# Side-chain requirements of a minibinder against a Rhodococcus TetR family regulator

The target was a TetR family transcriptional regulator from Rhodococcus. Its binding site combined helical surfaces, bearing both hydrophobic residues and arginines, with an adjoining loop.

Target sequence: MTVTTSEQQEQARSARRASDGRRRRDLLEAATSCFGELGYEATTAQAITARAGVSRATFYAYFSSREEIFGAVAGQVCQELLDAQHLEGAIVDDLREVLRATTTAVITAYFRHGAIVGLVDHRARLDPAIGDLWSSVRERLVARYARFISRIAEAGEATPCAPPATVAQTLADAQLVGSARLASASDDERAQYISDMIVMSERLIGFT

Starting minibinder, of 72 residues: KKPYVALYLFFDEEEILELAKSSSGRKNSDAYVYVQFKKELKKKGLSSEKDFASPVAFYKAFVKFARDYYSN

The predicted pose of the binder on its target:
Amino acid sequence: MTVTTSEQQEQARSARRASDGRRRRDLLEAATSCFGELGYEATTAQAITARAGVSRATFYAYFSSREEIFGAVAGQVCQELLDAQHLEGAIVDDLREVLRATTTAVITAYFRHGAIVGLVDHRARLDPAIGDLWSSVRERLVARYARFISRIAEAGEATPCAPPATVAQTLADAQLVGSARLASASDDERAQYISDMIVMSERLIGFT
Amino acid sequence: KKPYVALYLFFDEEEILELAKSSSGRKNSDAYVYVQFKKELKKKGLSSEKDFASPVAFYKAFVKFARDYYSN
């Protein structure tokens, strides 16, 4: 007579959930690599499963299509772009250093994710779900700069050369396009770009 | 001694509150300390940066609170 206890059943369910989580992450990592290396059109379930070392049946247990797994990859990268500016550190009470640190962080994130960001930007015009995601993320990044500029201008700490929303949009757009242009640039060229963007941002913001 | 509180001029309050939730178990995170600051303001009948001379004045008050918090 064999009886599975409630504890044994819960332990088995917990182990399956942990294994499923790890397999899903492994598939997302493989897909991210494939999309980044092969581009969207050449990335297939077969390419992803070969990279991850799993079966096609395992892939379809977690994702119904290439479109679905690309959506998950895009969502992860977009969240990492938003999280890049969640800084912790020793810098305190220095408004210029806030600008420097947040600008360095987001441009570094664009460089780190450049291949996927390029695909997301392209696919946003073709797939409404990607379009909504990308629009929302870009609007949030712009809103952060606009809020910062408005608040420090209201306090007399800056005199922006144009309305804060306009300055913010200009800076955010330039960061996206400039990082894409420098995707294959050297580390030194990328560092110089970040330095130049910070200097230009300070002039547009008009710190007093 | 370590708060990066001027960063909160960059975020809306909803984003700070979400960050505080995701930092569960870290009672010395800057976002968690911001939540404590808001609770103290509420006790005094204050609620937002609109109750202060400027956004910077509001965050200077938060800096002072955070320094006291981290000193204990």
């Amino acid at each position: 007579m064999t009886v599975t206890t409630s504890e044994q059943q819960e332990q088995a369910r917990s182990a399956r959930r942990a294994s499923d989580g790890r397999r899903r992450r492994d598939l997302l990592e493989a897909a991210t690599s494939c999309f980044g290396e092969l581009g969207y059109e050449a990335t297939t379930a077969q390419a992803i499963t070969a990279r991850a070392g799993v079966s096609r049946a395992t892939f379809y247990a977690y994702f119904s299509s290439r479109e679905e797994i690309f959506g998950a990859v895009a969502g992860q990268v977009c969240q990492e772009l938003l999280d890049a500016q969640h800084l912790e550190g020793a810098i305190v009470d220095d408004l210029r250093e806030v600008l420097r640190a947040t600008t360095t962080a987001v441009i570094t994130a664009y460089f780190r994710h450049g291949a996927i960001v390029g695909l997301v930007d392209h696919r946003a015009r073709l797939d409404p779900a990607i379009g909504d995601l990308w629009s929302s993320v870009r609007e949030r990044l712009v809103a952060r700069y606009a809020r910062f500029i408005s608040r420090i201008a209201e306090a007399g700490e800056a005199t922006p050369c144009a309305p804060p929303a306009t300055v913010a949009q200009t800076l955010a757009d330039a960061q996206l396009v400039g990082s894409a242009r420098l995707a294959s640039a050297s580390d030194d060229e990328r560092a110089q770009y970040i330095s130049d963007m910070i200097v230009m941002s300070e002039r547009l913001i008009g710190f007093t | 001694k370590k708060p990066y509180v001027a960063l909160y001029l960059f975020f809306d309050e909803e984003e700070i509150l979400e960050l505080a939730k995701s930092s569960s178990g870290r009672k010395n995170s800057d976002a968690y300390v911001y939540v404590q600051f808001k609770k103290e303001l509420k006790k005094k009948g204050l609620s937002s940066e609109k109750d202060f001379a400027s956004p910077v004045a509001f965050y200077k008050a938060f800096v002072k609170f955070a320094r006291d918090y981290y000193s204990n």

All structures and outcomes described here were computed, and none was measured experimentally.

In the starting model, the binder's N-terminal loop ran from target L87 to the target helix carrying R144, R147, F148 and R151. Binder helices 1 and 3, and the loop preceding helix 3, supplied further contacts. Each variant was built on the current lead and compared with it, and its replacements were carried forward only if it became the new lead. Below, residues numbered up to 72 belong to the binder, and all higher numbers to the target.

## The helical face and its periphery

The first variant, E49->M + P55->L, altered a loop glutamate that formed a salt bridge with target R151 and a helix 3 proline that rested against R151 and E154. For binding to the target, the pair was predicted to be highly detrimental. The variant could not be placed reliably on the target. Loss of the charge pair or crowding by leucine may have been responsible, but the two were not separated.

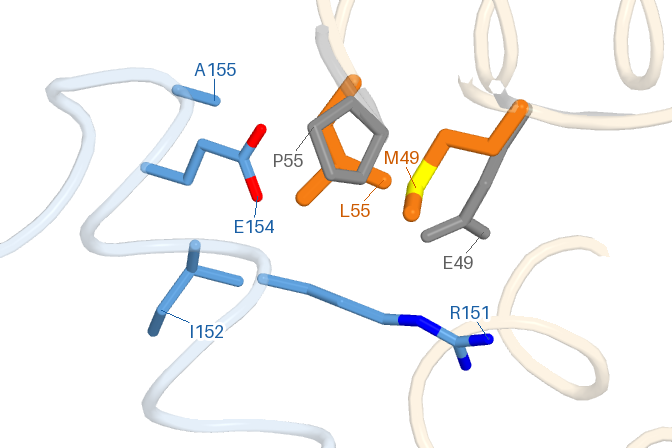
Binder replacements E49->M + P55->L overlaid on the earlier pose, with old side chains in gray, new ones in orange, and target R151, I152, E154 and A155 in blue. Here and below, any dashes link polar atoms that lie close in one sampled model; the text follows the consensus of the predictions, so the two can differ.

K2->R + Y4->W + F10->I changed the N-terminal loop, where K2 grazed target G89 and A90, Y4 lay against L87, and F10 sat among Q85, T102, R144, Y145 and F148. The combination left the modelled hold looser than that of the current lead. R2 and W4 both made more extensive contact around the target loop, whereas I10 no longer reached Y145. Poorer filling of the pocket around position 10 plausibly outweighed those gains.

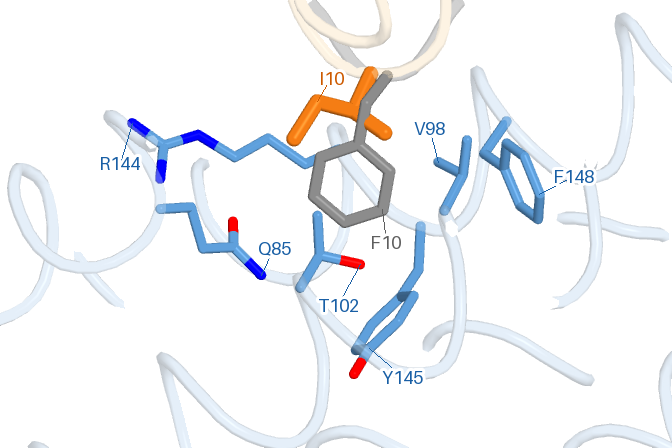
Binder F10->I with target Q85, V98, T102, R144, Y145 and F148.

V5->H + F10->V replaced the same phenylalanine along with a loop valine that only brushed target D93. The predicted effect was weaker binding. H5 met E88 and I91, but V10 retained only R144, and the backbone hydrogen bonds from binder Y8 and L9 to R151 disappeared. Valine was probably too small to seat this stretch of loop.

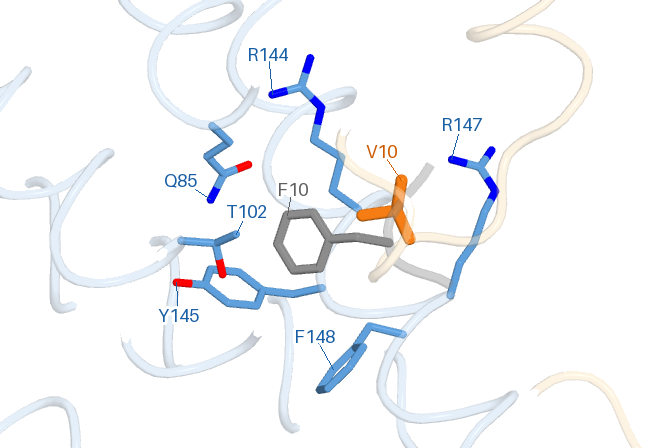
Binder F10->V with target Q85, T102, R144, Y145, R147 and F148.

R26->F + V63->I involved a loop arginine with no persistent target partner and a helix 3 valine at the margin of target D93. Judged against the current lead, it conferred diminished predicted binding. Neither new residue engaged the target consistently, so the contacts did not explain the decline.

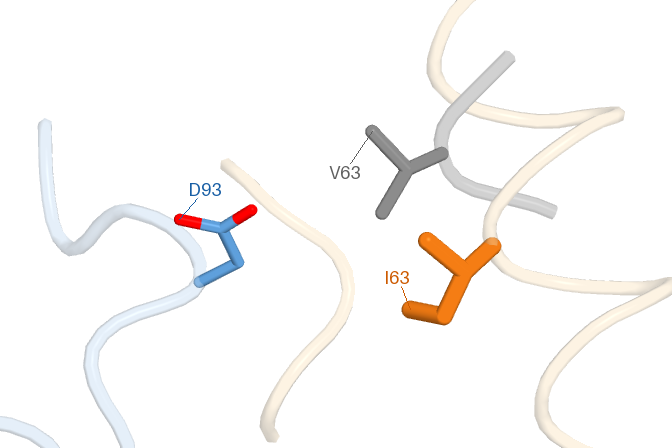
Binder V63->I with target D93.

In K27->P + S47->A + R67->E, the two loop residues had made no lasting target contact, while R67 in helix 3 had formed a salt bridge with target D93. In terms of computed binding, the set was detrimental. None of the new residues held a target contact. Reversing the charge opposite an aspartate offered the simplest explanation, although proline might also have strained the binder's loop.

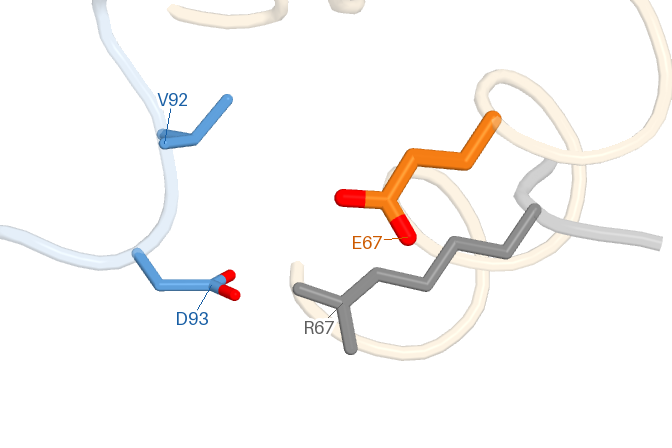
Binder R67->E with target V92 and D93.

## The binder's N-terminal loop and its neighbours

F10->H + F11->E replaced the pocket phenylalanine and its neighbour, which lay against target Q85, H86 and R144. It left the binder with a looser predicted grip. E11 formed a hydrogen bond to H86 and a salt bridge with R144, but H10 lost Q85 and Y145, and binder D12 lost its salt bridge with R147. The new polar interactions apparently did not repay the loss of hydrophobic burial.

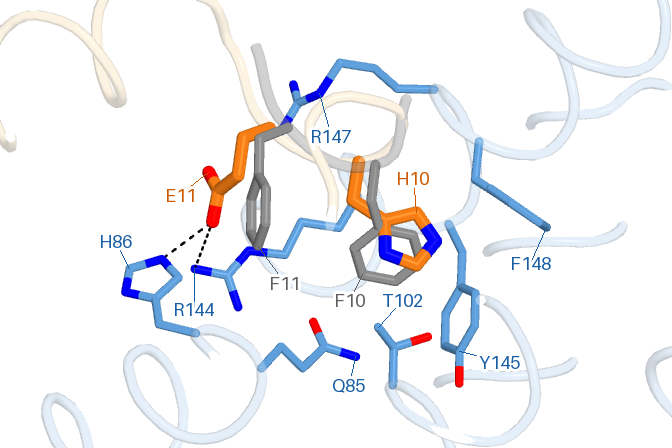
Binder F10->H + F11->E with target Q85, H86, T102, R144, Y145, R147 and F148.

Y4->F + R26->Q + P55->A changed the tyrosine on target L87, the unengaged loop arginine, and the proline on R151 and E154. Binding was expected to be about as strong as before, and the lead was unchanged. F4 added V92 and A101 to its L87 contact, while A55 kept only R151. A small gain and a small loss may have cancelled, or each replacement may have mattered little.

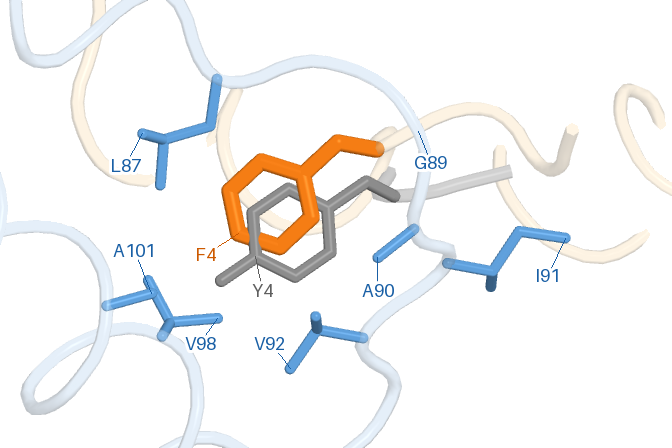
Binder Y4->F with target L87, G89, A90, I91, V92, V98 and A101.

L9->Q + F10->H altered the pocket residue and the preceding leucine, which lay against target F148 and R151 and made a backbone hydrogen bond to the latter. Relative to the current lead, it was predicted to confer greatly diminished binding. Q9 kept F148 but lost R151, while H10 hydrogen-bonded to T102 and touched most of the original pocket. Reaching the same neighbours thus seemed insufficient, perhaps because burying polar groups carries a cost in lost hydration.

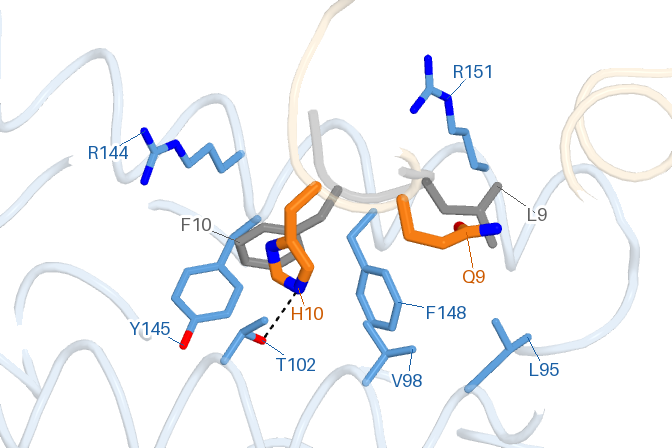
Binder L9->Q + F10->H with target L95, V98, T102, R144, Y145, F148 and R151.

P3->A + L19->A replaced a loop proline that skimmed target I91 and V92 and a helix 1 leucine that leaned on H86. As far as predicted binding went, the pair was detrimental. A3 made backbone hydrogen bonds with A90, I91 and V92, but A19 scarcely reached H86. The lost leucine packing, or greater flexibility without proline, may have cost more than those bonds returned.

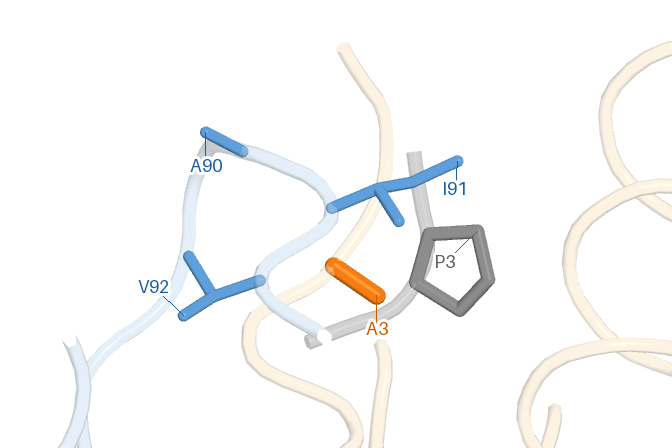
Binder P3->A with target A90, I91 and V92.

F11->Y + D12->Y + R67->H changed the ring beside target Q85, H86 and R144, together with the salt-bridge partners of R147 and D93. The computed hold became much looser. Y11 hydrogen-bonded to R144 but left Q85 and H86, Y12 lay against R147 without a complementary charge, and H67 found no stable partner. Removal of the salt bridges probably contributed, as may the accompanying rearrangement around target R151.

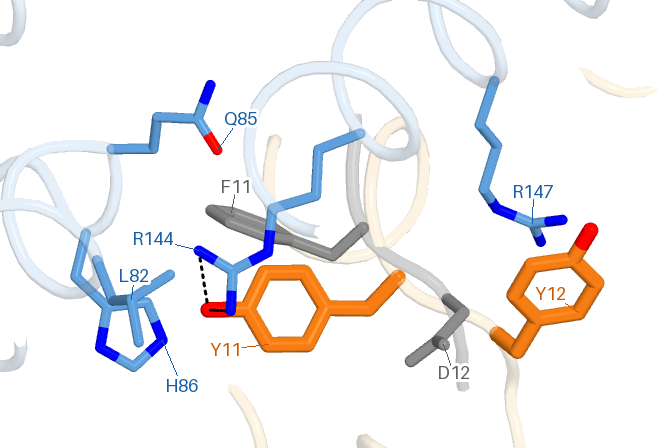
Binder F11->Y + D12->Y with target L82, Q85, H86, R144 and R147.

L9->G + Y59->Q replaced the leucine on target F148 and R151 and a helix 3 tyrosine in marginal contact with R151. The expected effect was far weaker binding. No dependable bound arrangement emerged, so new contacts could not be assigned. Glycine removes a hydrophobic side chain and frees the backbone, either of which could have unsettled the loop, though Y59->Q may have shared responsibility.

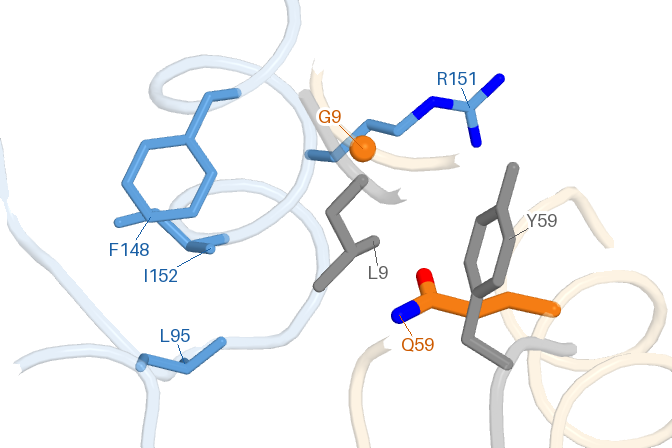
Binder L9->G + Y59->Q with target L95, F148, R151 and I152.

Y4->R + L9->E + F11->Y altered the residues lying against target L87, against F148 and R151, and against Q85, H86 and R144, respectively. Compared with the current lead, it conferred sharply reduced predicted binding. The binder's position on the target was again uncertain. Charged side chains at positions 4 and 9 probably suited their hydrophobic partners poorly, even with R151 near the glutamate.

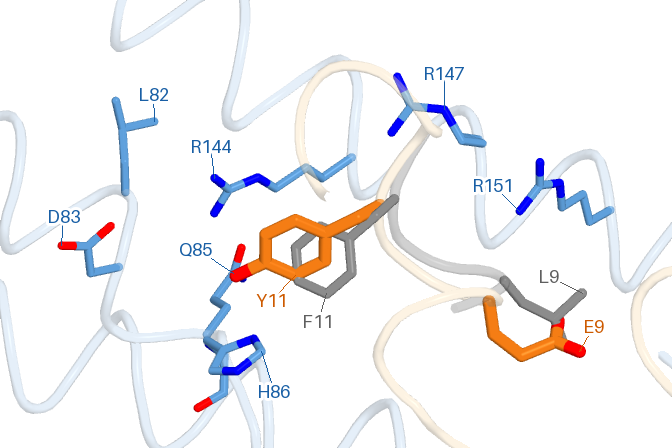
Binder L9->E + F11->Y with target L82, D83, Q85, H86, R144, R147 and R151.

## The target loop and the adjoining pocket

Y4->F + L7->I + S54->D changed two residues that touched target L87 and a serine, just before helix 3, that touched A155. For target binding, the set was predicted to be beneficial, and this variant became the current lead. F4 made a backbone hydrogen bond with L87 and nestled among L87, E88, V92, V98 and A101. I7 only grazed H86, and D54 stayed on A155. Elsewhere, binder D30 gained a hydrogen bond to H86, and Y8 settled against R151 as L9 and F11 lost their bonds to it.

Removing the tyrosine hydroxyl may have let the ring enter a largely nonpolar patch, and aspartate often stabilizes the start of a helix. Because Y4->F had also appeared in a neutral variant, it could not be credited alone.

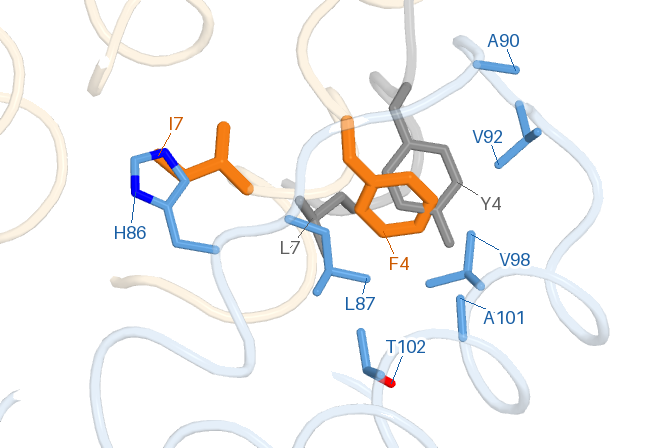
Binder Y4->F + L7->I with target H86, L87, A90, V92, V98, A101 and T102.

K2->E + V5->L was made on this new lead, in which K2 touched target I91 and shared a backbone hydrogen bond with G89, while V5 hardly reached I91. It left the predicted hold tighter, and both replacements were carried forward. E2 preserved the G89 bond, L5 rested on V92, and binder F4 exchanged E88, V92 and V98 for H86 and T102. The longer leucine may have covered V92 and allowed the ring to reposition, although an effect of the charge reversal could not be excluded.

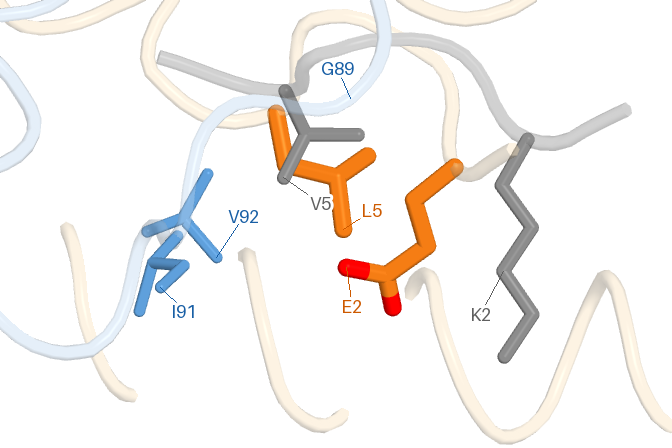
Binder K2->E + V5->L with target G89, I91 and V92.

E2->D + F4->W + F10->L altered the residue bonded to target G89, the ring on H86, L87 and T102, and the ring now enclosed by V98, T102, R144, Y145 and F148. The predicted consequence was much weaker binding. D2 lost the G89 bond, W4 moved to D94 and L95, and L10 missed V98 and Y145. Binder L5 and D30 also lost their partners. Tryptophan may have been too bulky for the former site and leucine too small for the pocket, conservative as both replacements appeared.

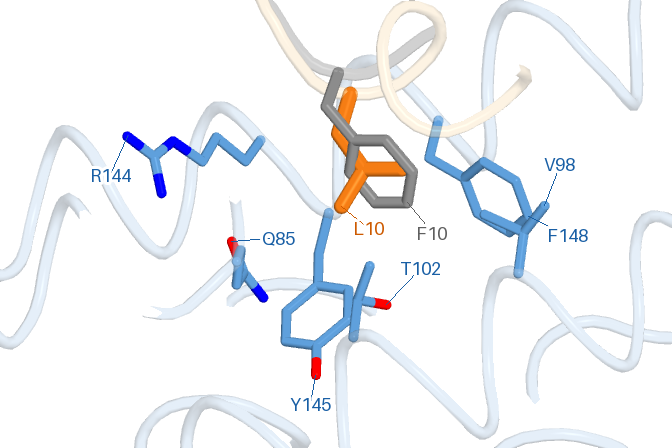
Binder F10->L with target Q85, V98, T102, R144, Y145 and F148.

F4->A + D54->K replaced the ring on target H86, L87 and T102 and the aspartate beside A155. Judged against the current lead, it conferred greatly diminished computed binding. Neither new residue maintained a target contact, and the binder shifted, losing the G89 bond and bringing its D30 close to the similarly charged target E88. Loss of an aromatic anchor was a plausible cause, perhaps compounded by an unfavorable positive charge at the start of helix 3.

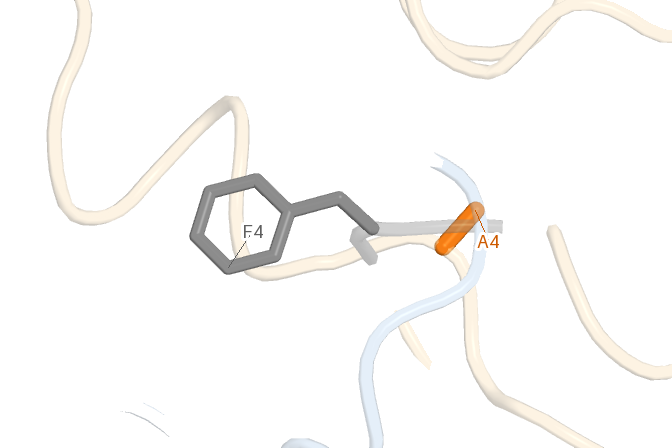
Binder F4->A, with the earlier binder overlaid on the variant's pose.

Y8->L + F10->V changed a tyrosine that lay against and hydrogen-bonded to target R151, along with the pocket phenylalanine. Where modelled binding was concerned, the pair was strongly detrimental. L8 made only glancing contact with R147 and R151, and V10 again retained just R144. The binder moved, drawing its F4 away from H86 and T102, which suggested that the aromatic residues supported one another in positioning the loop.

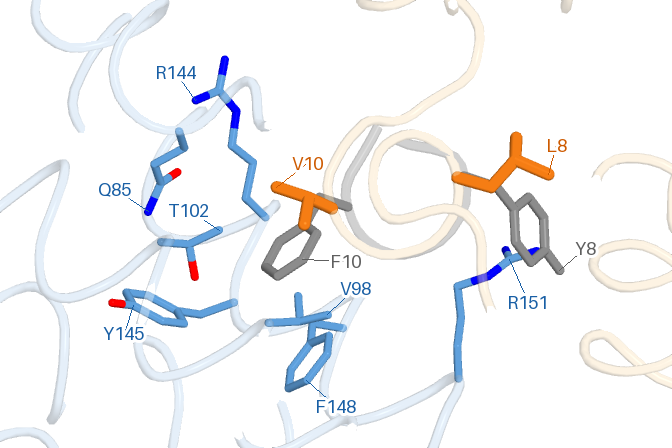
Binder Y8->L + F10->V with target Q85, V98, T102, R144, Y145, F148 and R151.

## The interface as a whole

The best design overall carried K2->E + Y4->F + V5->L + L7->I + S54->D. It was predicted to bind far better than the starting design, and its interface was modelled with confidence.

Final sequence: KEPFLAIYLFFDEEEILELAKSSSGRKNSDAYVYVQFKKELKKKGLSSEKDFADPVAFYKAFVKFARDYYSN

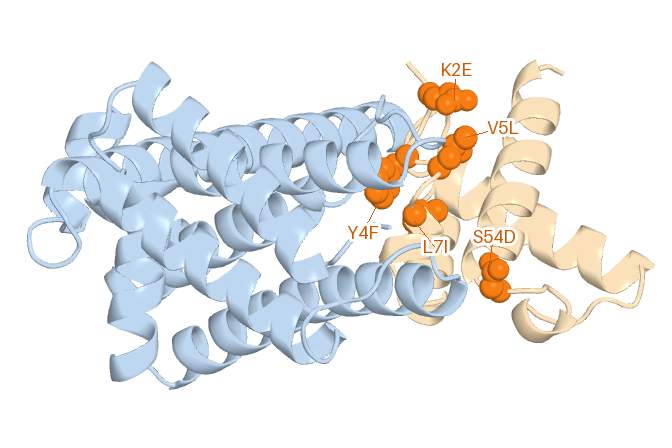
The whole final complex, with the target in pale blue, the binder in pale orange, and side chains that differ from the start as orange spheres.

Since every variant combined replacements, preferences at single positions remained inferences. The predictions favored a hydrophobic, aromatic-rich binder loop, with phenylalanine at position 10 in the pocket formed by target V98, T102, R144, Y145 and F148. They also favored phenylalanine at position 4 against H86, L87 and T102 and at position 11 against H86 and R144, leucine at positions 5 and 9 against V92 and F148, and tyrosine at position 8 against R151.

Around this core, the favored design matched the target's charges. Binder D12 paired with R147, E15 with R140 and R144, E49 with R151, and R67 with D93. The predictions argued against removing such pairs, against aliphatic residues or histidine at position 10, against glycine or polar residues at position 9, and against very small, charged or oversized side chains at position 4. Above all, they favored preserving hydrophobic packing over trading it for new polar contacts.